Editing an antibody Fv against thioredoxin TrxB1_1

Target, thioredoxin TrxB1_1 from Actinomycetes: MPTVSLNHDTFESTVTDNSLVLVDFWASYCRPCHAFAPTYERSAQTHPDVVHAKVDTQTEPALAAAAGVRSIPTVMAFRDGVLVITSPVPCPRPSSKT

Starting Fv: VH: EVQLVESGGGLVKPGGSLKLSCTASGFSISSRHMSWVRQTPEKRLEWVAFIKRGGSKKYYPDTVKGRFTISRDNAENTLYLQMSSLKSEDTAIYYCARLLILGGHYWGLGTTLTVSS VL: DIQMTQSPSSLSASLGGRVTITCKASQDIYKNLAWYQHKPGKGPRLLIHYSGILIPGIPSRFSGSGSGRDYSFSISNLEPEDVATYYCLQLYSGASFGAGTKLELK

The two are predicted to dock like this:
């Protein structure tokens, strides 16, 4: 239901212990991250069967680097512990989406 | 800091059994998924066993399914590979490995099993 | 099981040169592909994961790319320490290694 903050110690277990996990890589200085946040929180409330996690790239720079995050916000999707989607989140405009 | 040390390899006749051990230090073995990987004399690397964090879910390729069993002892911080009905094709260097999904992979130095009549 | 076809089986190249190794998966693995270096008497060393993300501490002369079924790995500016066997590994469904590529210097 609520989003879950992850760190270097909890990332692996959260991703592997749940069948479907989304991870939002974000930072407090990131305006597009704030624009995306209401959508992500709504998704967490309406899809309680999916773990909605967040990684603060400022407090977890090594984890963000290991994940290969080059832009924020970026969402990763894990199914049964396997990364299946990496998608930068588009701005809230009518542009291409993935 | 993270170390994985395998032991228990040796010479075994076809049809025999052997149990390999891997002692971990620098982390708790119960907190991570663990694997056994072997290198054949032809220098191929083959995954042979996987145990999920928590210990109840285990996976094997068809080549060893039914003959190999991965297990662990959290109190001893030790991973095991029980092998039975051994074949000459099982001759290899066996490595214990911690394979993280975002990198940080750790391997031991290996222990050698030879299966020869 | 996912089959990984790695090519070539061996390479011989000069110091300072460039080599490229390829792996083809039997199905889409969604970039869940790693590249390993293995030297005799040592455990395998992870160089690259998720197709092209360089592990911290690995020199930038190592690179990887690819998606879907087709992946490649390159070493530029070859050094003597690069003599090793290189493997790809898929981690999308179980684990499968390529057959390896032995790199030698001329």

The site on the target combines two helical patches, Phe11 to Asp17 and Leu63 to Ala67, with strand residues Phe78 and Val82 to Val84 and loop residues Gly68, Asp80 and Gly81. HC and LC mark the binder's heavy and light chains, and numbering runs sequentially along each chain. All structures and binding effects here are computed, and none has been tested experimentally. Each step edits the reference, the best design so far. The first reference is the starting Fv, whose placement on the target is uncertain.

Step 1. LC I53Y puts a large, polar aromatic in CDR-L2, where Ile53 has no contacts that can yet be assigned. The edit lowers predicted affinity. The variant's placement is also uncertain, so contacts cannot explain the loss. The reference stays.

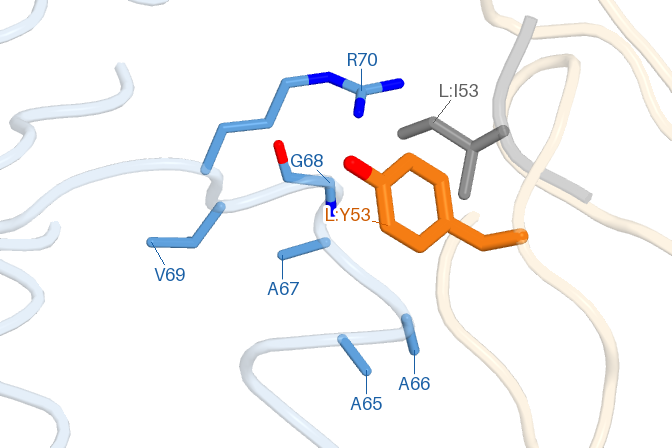
LC I53Y near target Ala65 to Arg70, with the old side chain gray, the new one orange and target residues blue. Only one of the repeated predictions is pictured each time, with dashes for its possible hydrogen bonds; a bond that most other predictions lack is treated as absent in the text.

Step 2. LC I53L keeps the size and hydrophobicity of the same isoleucine, still without known partners, but moves its branch point. This binder is predicted to underperform the reference. Again no reliable pose emerges, leaving only a hint that shape matters here. Ile53 is kept.

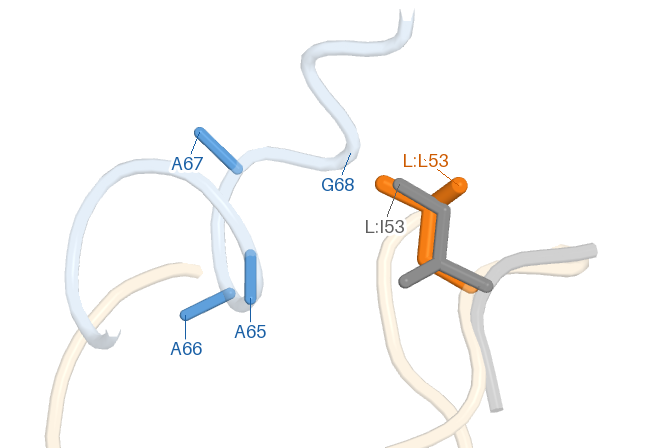
LC I53L beside target Ala65, Ala66, Ala67 and Gly68.

Step 3. HC H33R + LC Y30L changes one residue in each CDR1, neither with established contacts. The variant's predicted affinity rises above the reference. A defined pose appears, in which HC Arg33 makes a backbone hydrogen bond to target Glu12 and LC Leu30 rests against target Val84. A positive side chain near an acid and an aliphatic one beside a valine both make chemical sense, but their contributions cannot be separated. Both edits carry forward.

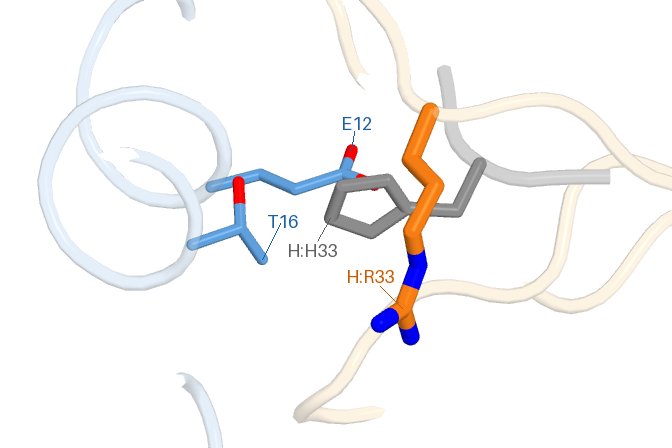
HC H33R with target Glu12 and Thr16.

Step 4. HC I101K + LC Y50H replaces two packing residues. In CDR-H3, Ile101 lies against target Thr16, Phe78 and Gly81, while Tyr50 in CDR-L2 covers target Leu83. The pair lowers predicted affinity. The pose is no longer dependable. A charge beside Phe78 and a smaller, more polar ring on Leu83 could each weaken hydrophobic packing, and either or both may be responsible. Neither is kept.

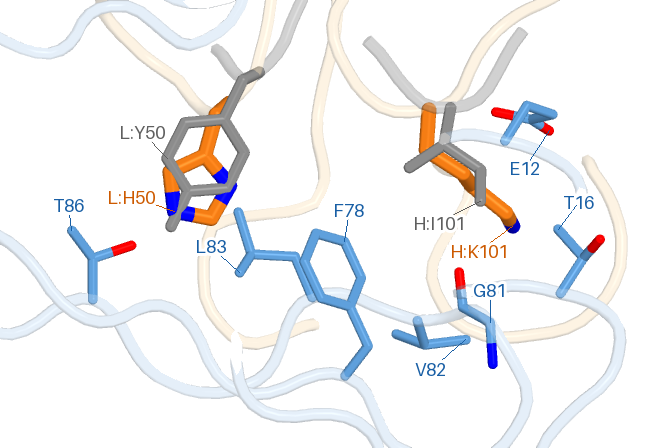
HC I101K + LC Y50H among target Glu12, Thr16, Phe78, Gly81, Val82, Leu83 and Thr86.

Step 5. LC H49L alters a framework histidine that hydrogen-bonds to the backbone of target Ala66. The resulting binder is predicted to underperform the reference by a wide margin. It has no settled position on the target. Leucine's side chain cannot form hydrogen bonds, so the edit probably removes a polar anchor. His49 stays.

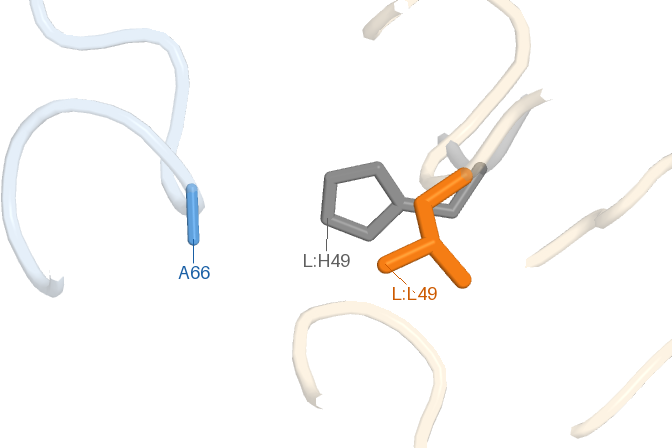
LC H49L, overlaid on the earlier design's pose, with target Ala66.

Step 6. HC L100E puts an acid in CDR-H3, where Leu100 leans on target Glu12. The variant's predicted affinity climbs above the reference. Glu100 still packs against Glu12, bringing two negative charges close together, so this contact alone does not explain the gain. The neighbors rearrange: HC Arg33 loses its backbone hydrogen bond to Glu12 and gains packing on target Thr16, while HC Ile101 acquires a backbone hydrogen bond to Glu12. The benefit may come from this reseating, with Arg33 perhaps tempering the repulsion. The variant becomes the reference.

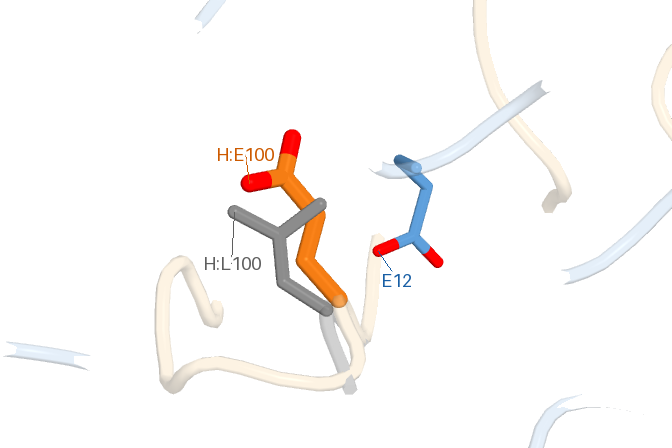
HC L100E next to target Glu12.

Step 7. HC L102G removes a CDR-H3 side chain that nestles against target Phe11, Ala66 and Ala67. The edit sharply lowers predicted affinity. No reliable pose remains. Leucine appears to fit the hydrophobic patch between the two helices, whereas glycine would leave it uncovered and loosen the loop. Leu102 is retained.

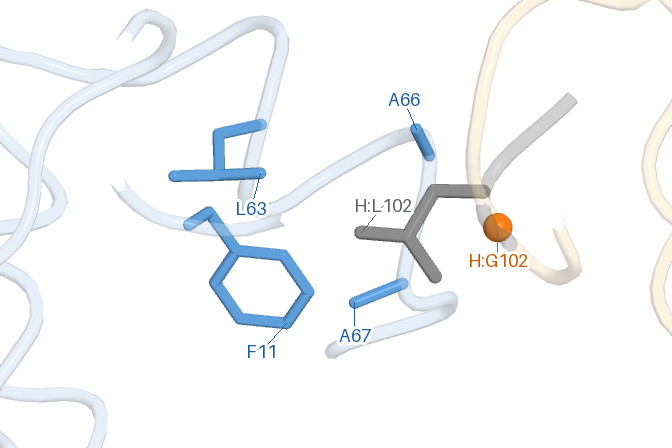
HC L102G, overlaid on the earlier design's pose, with target Phe11, Leu63, Ala66 and Ala67.

Step 8. HC R33Y + L102V changes Arg33, which in the current reference forms a salt bridge with target Glu12 and touches Thr16, along with the leucine on target Phe11, Ala66 and Ala67. This binder is expected to bind far more weakly than the reference. Its placement becomes uncertain. Tyrosine cannot supply the salt bridge and valine may be too short for the patch, though the loss cannot be assigned to either alone. Both are dropped.

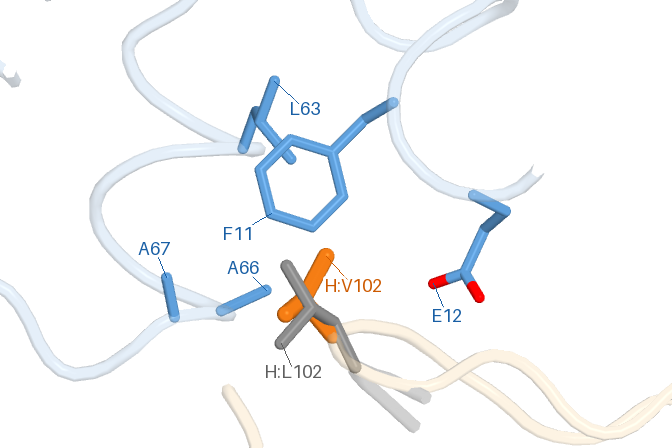
HC L102V with target Phe11, Glu12, Leu63, Ala66 and Ala67.

Step 9. LC I53F returns to Ile53, which now sits against target Gly68. The variant's predicted affinity sinks far below the reference. The model cannot place it with confidence. Glycine lets a partner come close to the backbone, and a rigid ring may be too bulky there. Since tyrosine and even leucine also lost ground, isoleucine's β-branched shape may count as well as its size. It stays.

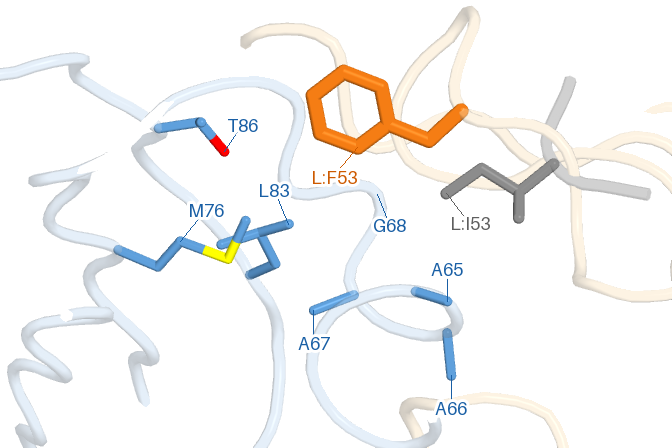
LC I53F among target Ala65 to Gly68, Met76, Leu83 and Thr86.

Step 10. HC L102W puts the largest side chain in place of the leucine contacting target Phe11, Ala66 and Ala67. The edit greatly lowers predicted affinity. Trp102 keeps those partners and adds target Phe78, but the pose shifts. HC Ile101 loses its hydrogen bond to target Glu12, LC His49 loses its bond to target Ala66, and LC Ile53 leaves target Gly68. The indole seems to win local contact by displacing the rest of the interface. The reference is unchanged.

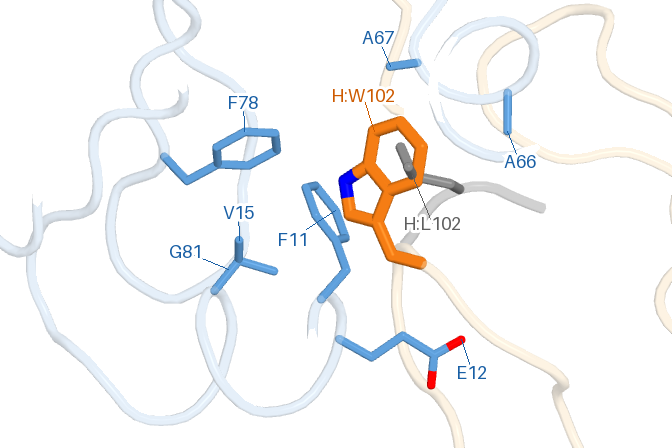
HC L102W with target Phe11, Glu12, Val15, Ala66, Ala67, Phe78 and Gly81.

Step 11. LC N32D swaps amide for acid in CDR-L1, where Asn32 hydrogen-bonds to the backbone of target Leu83. This binder is predicted to fall well short of the reference. It loses its defined pose. Aspartate has nearly the same shape but lacks the amide donor, so it would be a poor partner if the bond is to a backbone carbonyl. Asn32 is kept.

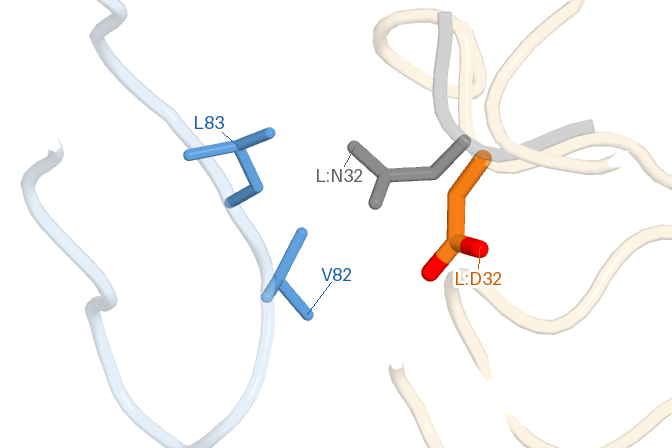
LC N32D beside target Val82 and Leu83.

Step 12. HC I101V trims one carbon from Ile101, which makes a backbone hydrogen bond to target Glu12 and packs against Glu12, Val15, Thr16, Phe78 and Gly81. The variant's predicted affinity rises above the reference. Val101 keeps the bond and all the packing except that with Thr16. The shorter side chain may sit more comfortably while remaining nonpolar, although the contacts show no direct gain. Valine carries forward.

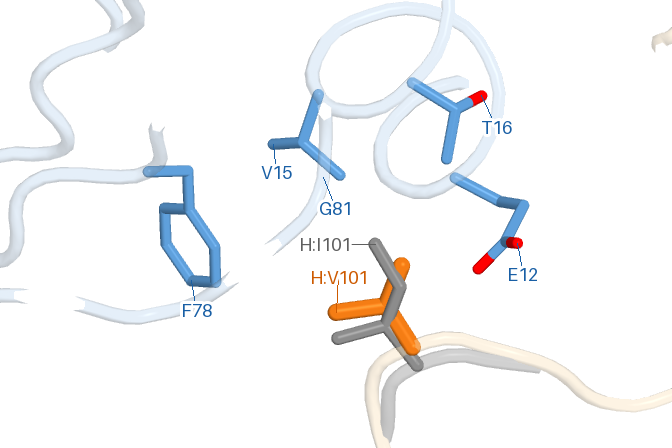
HC I101V with target Glu12, Val15, Thr16, Phe78 and Gly81.

Step 13. HC R32G removes a CDR-H1 arginine that has no lasting contact with the target. The edit raises predicted affinity. Gly32 only grazes target Glu12, too little to account for the improvement. Less bulk or more backbone freedom may help the loop settle. This variant becomes the reference.

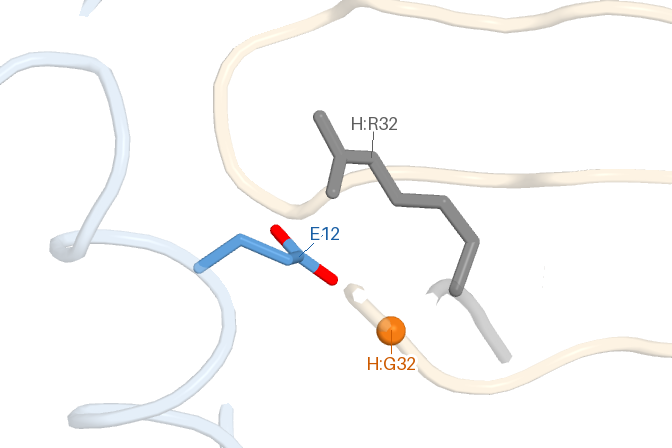
HC R32G near target Glu12.

Step 14. LC L91D + A95F changes two CDR-L3 residues: Leu91 just brushes target Val82, and Ala95 makes no consistent contact. This binder roughly matches the reference in predicted binding. Asp91 brushes Val82 as before, and Phe95 finds no steady partner. Both positions probably lie too far out to matter much. The edits are not adopted.

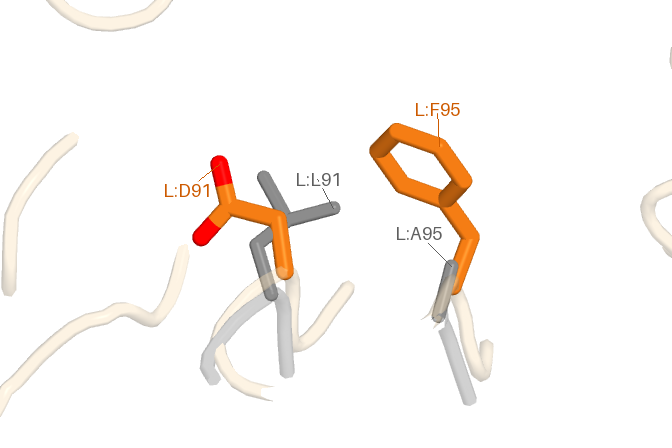
LC L91D + A95F, with no target residue near enough to draw.

Step 15. HC G32T adds a small β-branched side chain where glycine grazes target Glu12. The variant's predicted affinity drops below the reference. Thr32 has no persistent target contact. With both arginine and threonine trailing glycine, the preference plausibly reflects loop conformation or crowding. Gly32 stays.

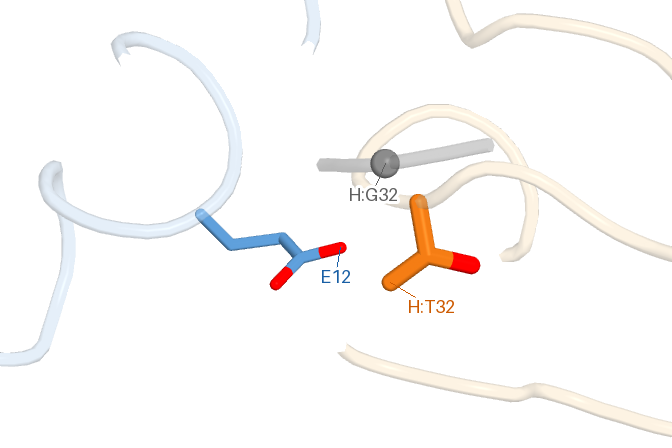
HC G32T near target Glu12.

The best design is the step 13 variant, carrying HC R32G + H33R + L100E + I101V and LC Y30L. It has a confidently modeled interface and is predicted to bind far better than the starting Fv.

Final Fv: VH: EVQLVESGGGLVKPGGSLKLSCTASGFSISSGRMSWVRQTPEKRLEWVAFIKRGGSKKYYPDTVKGRFTISRDNAENTLYLQMSSLKSEDTAIYYCARLEVLGGHYWGLGTTLTVSS VL: DIQMTQSPSSLSASLGGRVTITCKASQDILKNLAWYQHKPGKGPRLLIHYSGILIPGIPSRFSGSGSGRDYSFSISNLEPEDVATYYCLQLYSGASFGAGTKLELK

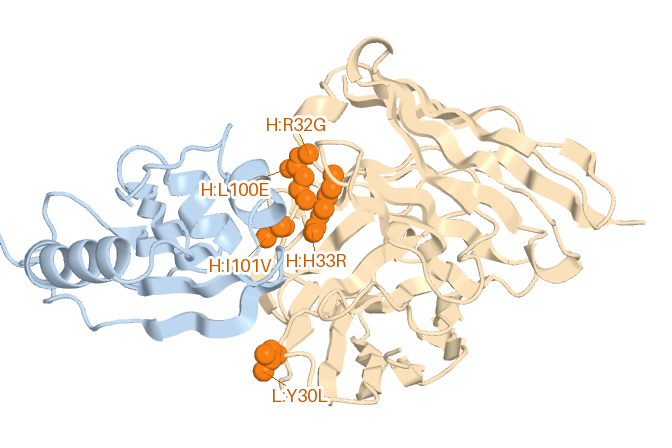
The final complex, with the target pale blue, the binder pale orange and side chains that differ from the start as orange spheres.

The predictions favor a closely fitted aliphatic center in CDR-H3. HC Leu102 covers target Phe11, Leu63, Ala66 and Ala67, and the compact HC Val101 meets target Val15, Phe78 and Gly81 while its backbone bonds to Glu12. Two polar side chains appear to anchor the binder to the target backbone: LC His49 at Ala66 and LC Asn32 at Leu83. LC Ile53 suits target Gly68, and LC Leu30, Tyr50 and Tyr92 cover target Val84, Leu83 and Val82, respectively.

Along the target's Glu12 to Asp17 helix, the favored design has glycine at HC 32, Arg33 against target Thr16 and, despite the like charge, Glu100 beside target Glu12. HC Lys52 bonds to the backbone of Thr16, and HC Arg53 touches Ser13 and forms a salt bridge with Asp17, though no step tests these two.

The predictions argue against shrinking or enlarging HC Leu102, placing rings or leucine at LC 53, restoring a side chain at HC 32, and giving up either light-chain hydrogen bond. They favor a fit that preserves these anchors over added bulk that displaces them.